# Designing a minibinder against a DUF7344 domain

A histidine on a helix of the target, a DUF7344 domain-containing protein from unclassified Halobacteriales, stood out at the binding site: the first two helices of the 70-residue starting minibinder both met it. No binding was measured, and all structures and outcomes here were computed.

Target sequence: MSTSSSPAERTGTADLTTDERHRLLSNDRRRATLAVLGDRTAPVKLADLAAAVANRMTDADAADEELVDRMKASLHHAHLPKMDSLGVVEYEPGTCRVESYRPVPDAAVI

Starting binder: PSREERDFEIFAPFVRQAYRELGLPYDEEEARIVYRRYMYRYAPDEDFYDNLSLDEIIEKVKKVVREVRQ

Folding the sequences together gives this model.
Amino acid sequence: MSTSSSPAERTGTADLTTDERHRLLSNDRRRATLAVLGDRTAPVKLADLAAAVANRMTDADAADEELVDRMKASLHHAHLPKMDSLGVVEYEPGTCRVESYRPVPDAAVI
Amino acid sequence: PSREERDFEIFAPFVRQAYRELGLPYDEEEARIVYRRYMYRYAPDEDFYDNLSLDEIIEKVKKVVREVRQ
């Protein structure tokens, strides 16, 4: 039986089930990624995204190079592919670029 | 550079840090074995990264380094 969680209830908003939304938003790095993408125009290079996400998640004036490198690895290997599989972003791992993204309602709640 | 080479190079900062914390000299050929074993064991497209901080990922990599070196 199809669930009542219709992705088309509102124009251009979440296509996610309740469970998918919670999985997406349960990780602070994915929440930070959504916030950074909201302030940018696609396409966004992985390196630029990782630096912005790392900076957003630290209280320092700038994240150090090691943190940025680790964030880059985490986004490339885990978070961007997961966000892609949920239909939230289009991530091209061959070029290391987020080609597009869709707004996610309530991303800023937590 | 191949896709696989790029994927390793992007992950390599975790491996380099693991070697540093273990006090071991970094060897790139061994690091690639560590990387492949890490990825096989902890498949990156599962929920693995959701439950681990960046520091916890380094701890997992250190375990694999020790296993590869025996």
């Amino acid at each position: 039986m199809s669930t009542s969680s219709s992705p088309a209830e509102r124009t251009g908003t979440a296509d996610l089930t309740t469970d998918e939304r919670h999985r997406l938003l349960s990780n602070d790095r994915r929440r930070a990624t959504l916030a950074v993408l909201g302030d940018r125009t696609a396409p966004v290079k992985l390196a630029d995204l990782a630096a912005a996400v790392a900076n957003r998640m630290t209280d320092a004036d700038a994240a150090d190079e090691e943190l940025v490198d680790r964030m880059k690895a985490s986004l490339h290997h885990a978070h961007l592919p997961k966000m892609d599989s949920l239909g939230v972003v289009e991530y091209e791992p061959g070029t290391c670029r987020v080609e597009s993204y869709r707004p996610v309602p309530d991303a800023a709640v937590i | 550079p191949s896709r696989e080479e790029r994927d390793f190079e992007i992950f390599a900062p975790f491996v380099r840090q693991a070697y540093r914390e273990l006090g071991l000299p970094y060897d790139e050929e061994e690091a690639r074995i560590v990387y492949r074993r890490y990825m096989y064991r902890y498949a990156p497209d599962e929920d693995f990264y959701d439950n681990l901080s960046l520091d916890e990922i380094i701890e997992k990599v250190k375990k694999v380094v020790r296993e590869v070196r025996q």

That histidine was H77. The target site also included acidic E66 and D69, small A73 and S74, basic R29, R30, R70 and K82, and a loop carrying P93 and G94. Every swap was made in the binder, on the best design so far.

## Round 1: F14M + P44S + L54P

F14 lay against target R70 and A73, L54 against R70 and M71, and P44 had no lasting contact. Engineered into the starting design, these swaps were predicted to preserve binding and were not kept.

M14 retained both partners, P54 retained only R70, and S44 made no stable contact. Binder I10 lost target A73, and L52 lost its backbone hydrogen bond to target R29. Methionine was apparently a passable hydrophobic substitute for the ring.

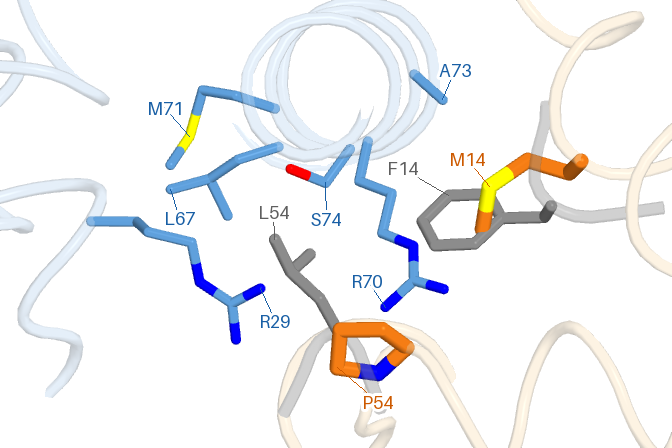
L54P and F14M near target R70, M71 and A73, with old side chains gray, new ones orange and target residues blue. These views use one predicted model apiece and draw its polar contacts as dashes; a bond that most other predictions lack is treated as absent in the text.

## Round 2: D7G + Y49F

D7 in helix 1 hydrogen-bonded to target H76 and, through backbone, to H77. Y49 in helix 3 touched target A78 and made a backbone hydrogen bond to R29. The predicted binding outlook was strongly positive, and both swaps were carried forward.

The binder shifted. G7 only grazed the histidines, while F49 settled on target A73, S74 and H77. Binder Y35 gained a hydrogen bond to H77 and E46 a salt bridge to R30, although R20 lost its bridge to E66. Trimming position 7 may have made room, and a ring without a hydroxyl is easier to bury, but neither swap was tested alone.

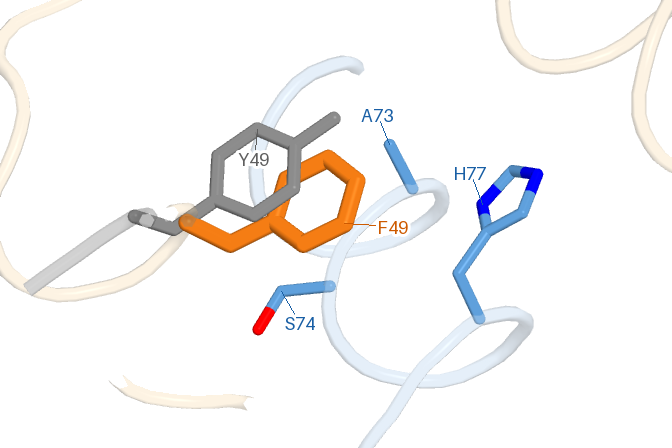
Y49F beside target A73, S74 and H77, with the old binder overlaid on the new pose.

## Round 3: R3N + F49Q + L52Y

R3 rested on target P93, F49 covered A73, S74 and H77, and L52 made a backbone hydrogen bond to R70. Introducing the swaps was predicted to lower binding, so they were dropped.

The pose moved, with Q49 on target A78 and Y52 bonded through backbone to R29, much like the starting design. N3 hardly reached P93. Polar glutamine probably could not replace the ring as an anchor.

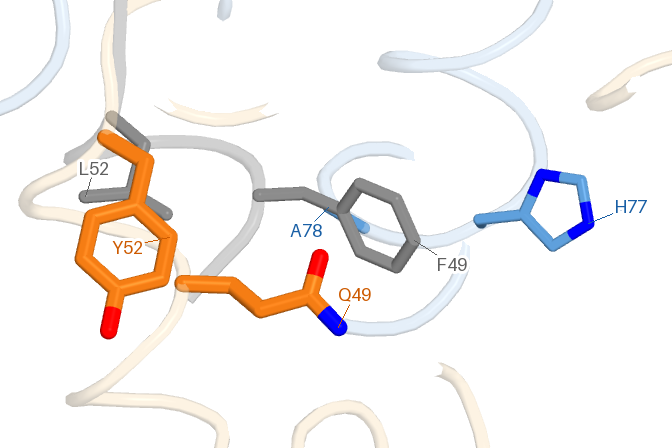
F49Q and L52Y with target H77 and A78, the old binder overlaid on the new pose.

## Round 4: R6M + Q17R

R6 lay on target G94 and C96 and hydrogen-bonded to the G94 backbone, while Q17 had no regular partner. In the best design so far, the pair left predicted binding about the same and was not adopted.

M6 kept the packing without the hydrogen bond, and R17 formed a salt bridge with target E66. The changes may have offset each other, or both may have been minor.

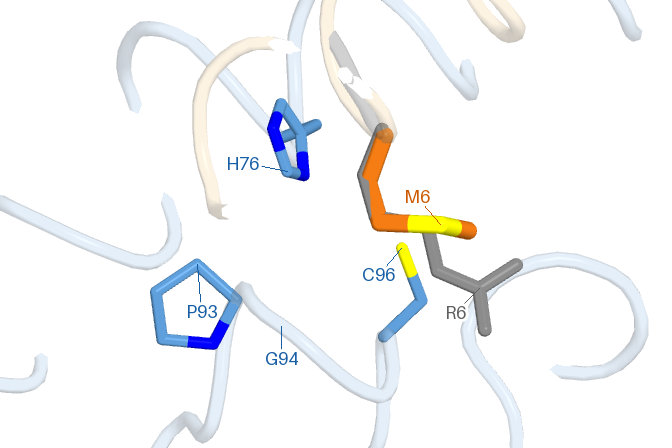
R6M among target H76, P93, G94 and C96.

## Round 5: I10E + E46F

I10 in helix 1 nestled among target L46, K72, A73 and H76. The binder's loop residue E46 formed salt bridges with target R30 and K82. The computed binding outlook was strongly negative, and the pair was discarded.

No reliable pose emerged. A charge had entered a largely nonpolar contact and another had left a basic patch, and either could explain the loss.

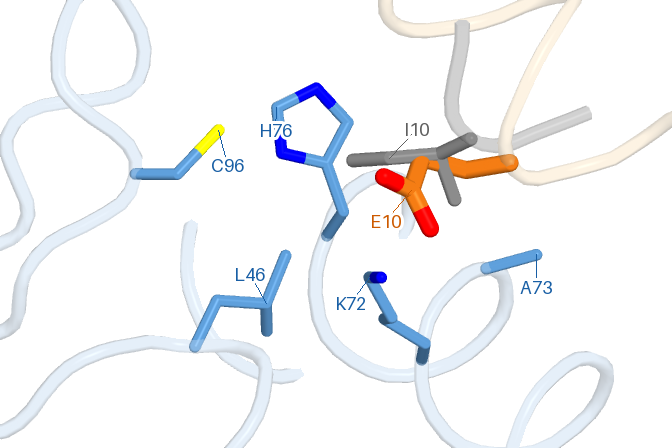
I10E with target L46, K72, A73, H76 and C96.

## Round 6: R6Q + I10D + E46Q

R6 contacted target G94 and C96, I10 sat between target L46 and A73, and E46 paired with R30 and K82. Introducing these swaps was expected to lower binding sharply, and none was kept.

The binder could not be placed with confidence. Aspartate is costly to bury, and glutamine keeps glutamate's shape without its charge. Positions 10 and 46 had again changed together, so their effects could not be separated.

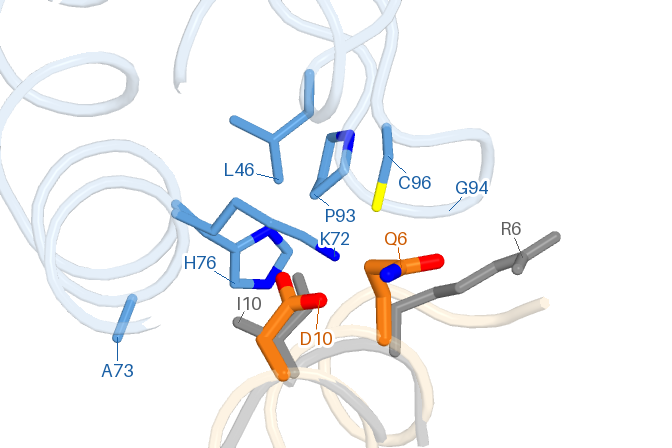
I10D and R6Q overlaid on the earlier pose, near target L46, A73, H76 and G94.

## Round 7: R3P + L54P

R3 leaned on target P93, and L54 in helix 4 on E66. Built into the best design so far, the prolines were predicted to loosen binding greatly and were set aside.

The model found no dependable pose. P54 had been tolerated in round 1, albeit in another pose, so suspicion fell more on P3, which removed a long side chain and constrained the start of helix 1.

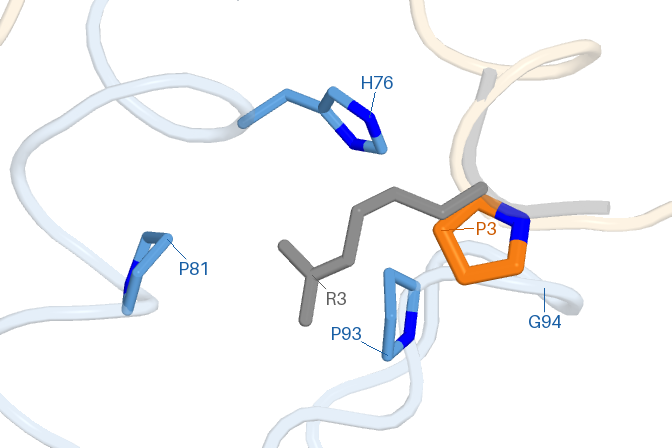
R3P overlaid on the earlier pose, near target H76, P81, P93 and G94.

## Round 8: P1I + L54K

P1 just brushed target G94, and L54 touched E66. The modelled binding outlook was negative, and the swaps were not retained.

I1 and K54 kept the same neighbors, and the lysine formed no salt bridge with E66. The contacts did not explain the decline.

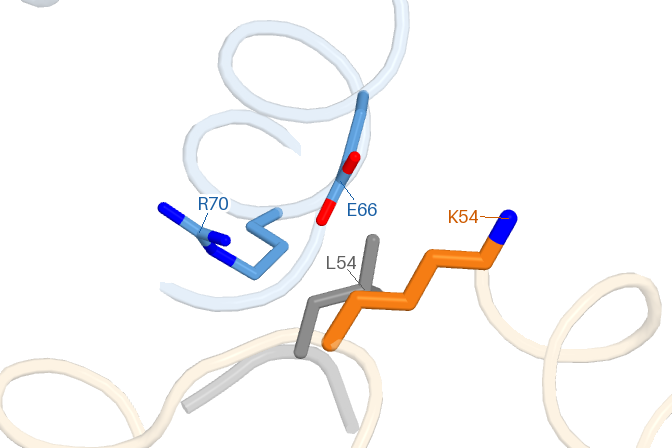
L54K beside target E66 and R70.

## Round 9: R3K + F49L + L54F

R3 touched target P93, F49 lay across A73, S74 and H77, and L54 met E66. Introducing the set was predicted to lower binding, and it was left behind.

In a shifted pose, F54 spread over target R29, L67, R70, M71 and S74. However, K3 had no lasting contact, L49 moved to A78, and binder Y35 lost its hydrogen bond to H77. As in round 3, losing F49 accompanied a change of pose, suggesting that the ring helped hold the binder in place.

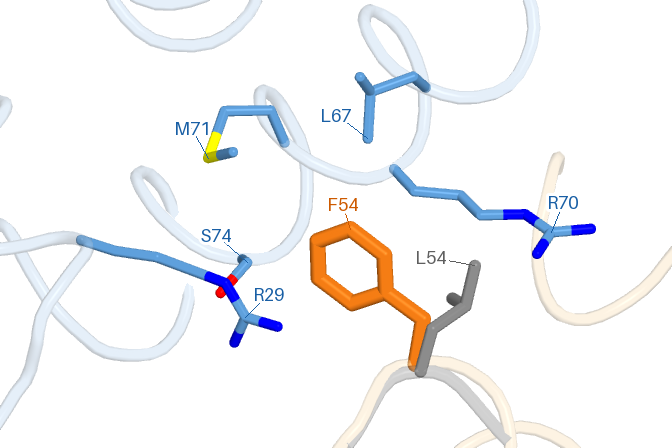
L54F with target R29, L67, R70, M71 and S74, the old binder overlaid on the new pose.

## Round 10: R3K + Y35L

R3 contacted target P93, while Y35 in helix 2 both stacked against H77 and hydrogen-bonded to it. Engineered into the best design so far, the pair was predicted to loosen binding severely and was dropped.

No trustworthy pose remained. K3 had still allowed one in round 9, making Y35L the likelier cause: leucine has neither the ring nor the hydroxyl.

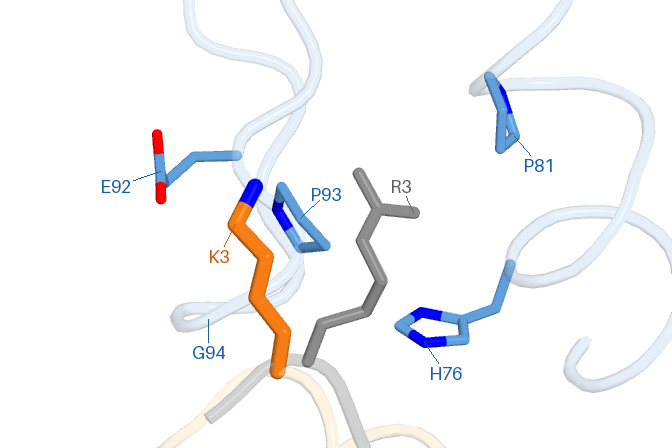
R3K overlaid on the earlier pose, near target H76, E92, P93 and G94.

## Round 11: R6W + Y35S

R6 lay along target G94 and C96, and Y35 held H77. The predicted binding outlook was very poor, so neither swap stayed.

The placement became uncertain. Serine has a hydroxyl but is probably too short to reach H77, and tryptophan may also have crowded the target loop.

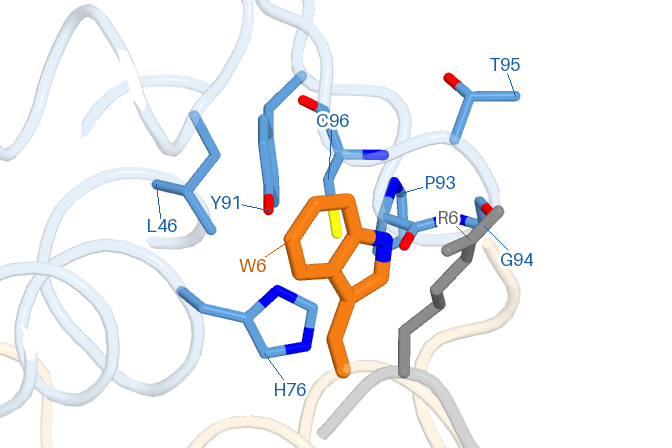
R6W overlaid on the earlier pose, near target H76, P93, G94 and C96.

## Round 12: M39E + D50P

M39 in helix 2 rested on target H77. D50 in helix 3 formed a salt bridge with target R29 and hydrogen bonds with N27, S74 and H79. Introducing the pair was expected to lower binding steeply, and it was discarded.

There was no credible pose. Proline cannot supply the carboxylate's network and may have distorted the helix, while E39 put a charge into a hydrophobic contact.

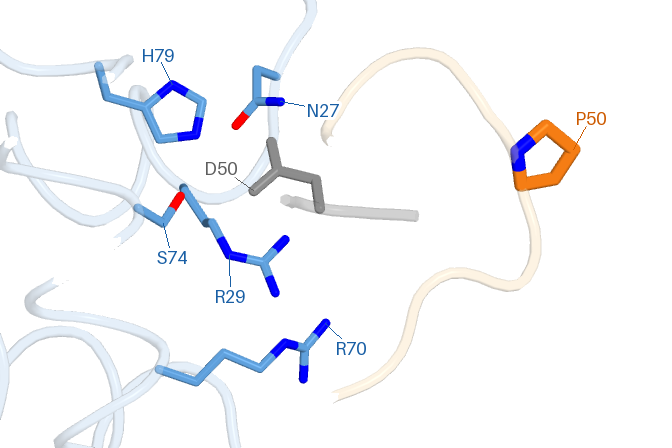
D50P overlaid on the earlier pose, near target N27, R29, S74 and H79.

## Round 13: R3P + I10T + L52N

R3 met target P93, I10 sat among target L46, K72, A73 and H76, and L52 bonded through backbone to R70. In the best design so far, these swaps were predicted to weaken binding greatly and were not kept.

The model did not settle on a pose. Threonine is branched like isoleucine but smaller and more polar, so it may have filled the site poorly. P3, shared with round 7, was also a candidate.

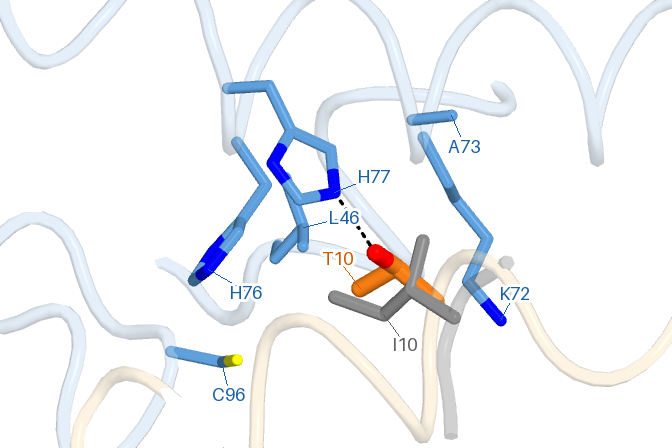
I10T with target L46, K72, A73 and H76.

## Round 14: Q17R + E21R + L54P

Q17 and E21 in helix 1 had no consistent target contact, and L54 touched E66. The computed binding outlook was positive, and all three swaps were carried forward.

R17 formed salt bridges with target E65, E66 and D69, and P54 fitted against E66, L67 and R70. Binder P13 also regained D69. R21 made no stable contact, but replacing an acid with a base near this acidic patch may have helped at a distance. Q17R and L54P had each appeared earlier without a gain, so the benefit seemed to depend on the combination.

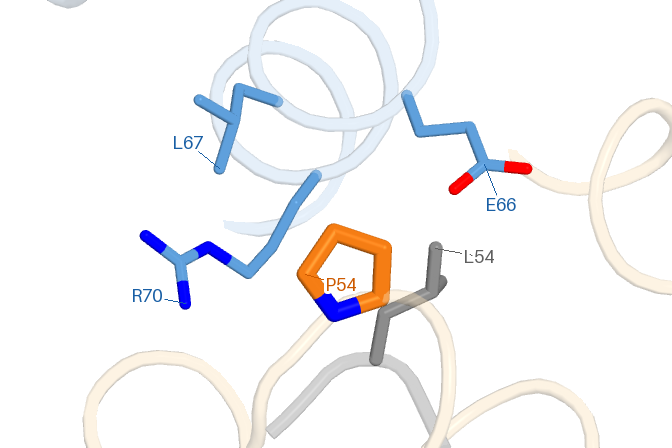
L54P against target E66, L67 and R70.

## Round 15: R6M + P44K

R6 touched target G94 and C96 and hydrogen-bonded to the G94 backbone, while the loop residue P44 had no regular partner. Introducing the pair was predicted to raise binding, and both swaps were kept.

M6 preserved the packing, so the hydrogen bond appeared dispensable, and K44 made no lasting contact. R6M had been part of a neutral pair in round 4, and the contacts did not explain this gain.

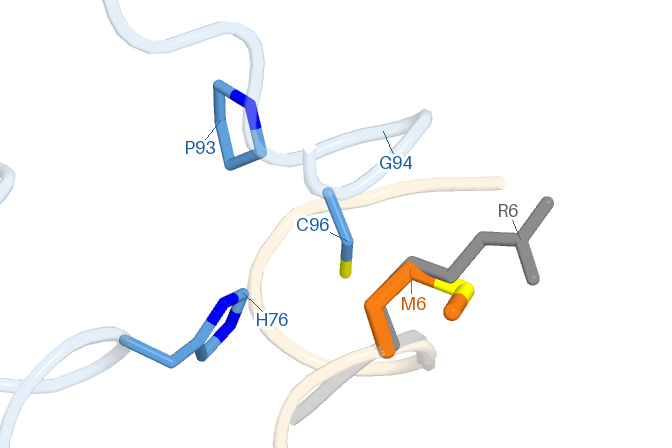
R6M beside target H76, P93, G94 and C96.

## Round 16: M6R + R17Q + P54D

M6 lay on target G94 and C96, R17 paired with E66 and D69, and P54 touched E66 and L67. Engineered into the best design so far, the swaps loosened predicted binding substantially and were dropped.

R6 recovered its hydrogen bond and D54 formed salt bridges with target R29 and R70, but Q17 lost the acidic patch. The pose shifted, separating binder I10 from target L46 and breaking Y35's hydrogen bond to H77. The new ion pairs may have drawn the binder away from a better fit.

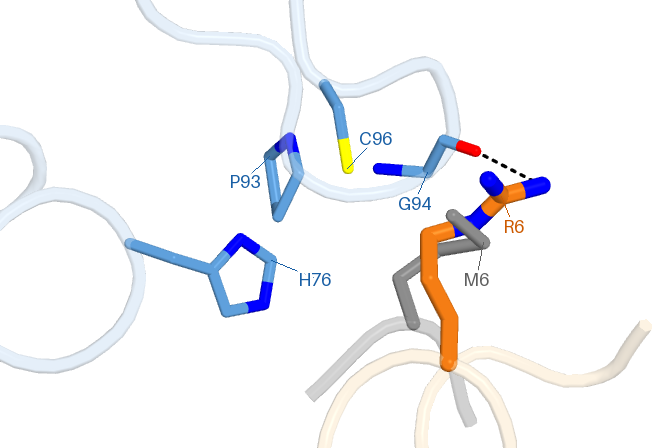
M6R with target H76, P93, G94 and C96.

## Round 17: F14L + D47F + L52Y

F14 lay on target D69 and R70, D47 hydrogen-bonded to N27, and L52 bonded through backbone to R70. The modelled binding outlook was strongly negative, and the set was not adopted.

L14 kept only D69, F47 found no steady partner, and Y52 retained the backbone bond. Binder R21 gained a salt bridge to target E66, while E46 lost H79. Reduced coverage of R70 and the lost bond to N27 were both plausible causes.

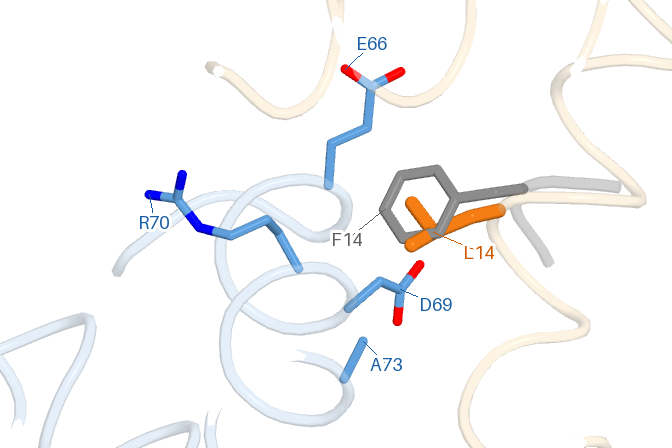
F14L near target E66, D69, R70 and A73.

## Round 18: F14G + D50E

F14 covered target D69 and R70, and D50 linked R29, S74 and H79. Introducing the pair was predicted to lower binding sharply, and it was discarded.

No convincing pose was found. Glycine removes the packing surface and tends to destabilize helices. Glutamate keeps the charge but may have been too long for aspartate's network.

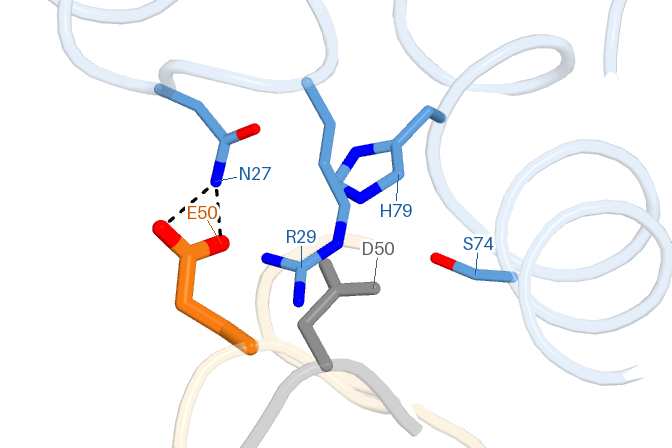
D50E among target N27, R29, S74 and H79.

## What the predictions favor

The best design overall came from round 15 and carried R6M + D7G + Y49F + Q17R + E21R + P44K + L54P. It had a confidently modelled interface and was predicted to bind far better than the start.

Final binder: PSREEMGFEIFAPFVRRAYRRLGLPYDEEEARIVYRRYMYRYAKDEDFFDNLSPDEIIEKVKKVVREVRQ

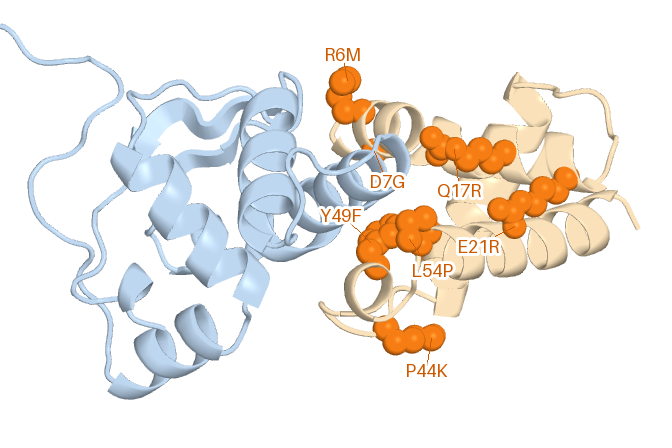
The final complex, with the target pale blue, the binder pale orange and changed side chains as orange spheres.

Swaps always came in groups, so preferences at single positions are inferences. The predictions favor surrounding target H77 with binder Y35, M39 and F49, with glycine nearby at 7. Along helix 1, they favor isoleucine at 10 against target L46 and A73, a large hydrophobic residue at 14 over R70, and R3 and M6 by the target's P93 to C96 stretch.

Around this core, they favor matching charges: binder R17 for target E66 and D69, E46 for R30 and K82, and D50 for R29, S74 and H79. D47 adds a hydrogen bond to target N27, and compact P54 fits against E66 and L67.

They argue against polar residues at binder position 10, removing the rings at 35 or 49, shrinking 14 to leucine or glycine, proline at 3, and changing the acids at 46 and 50. Extra contacts at 54 were not favored when they came with a shifted pose that broke Y35's hydrogen bond to target H77.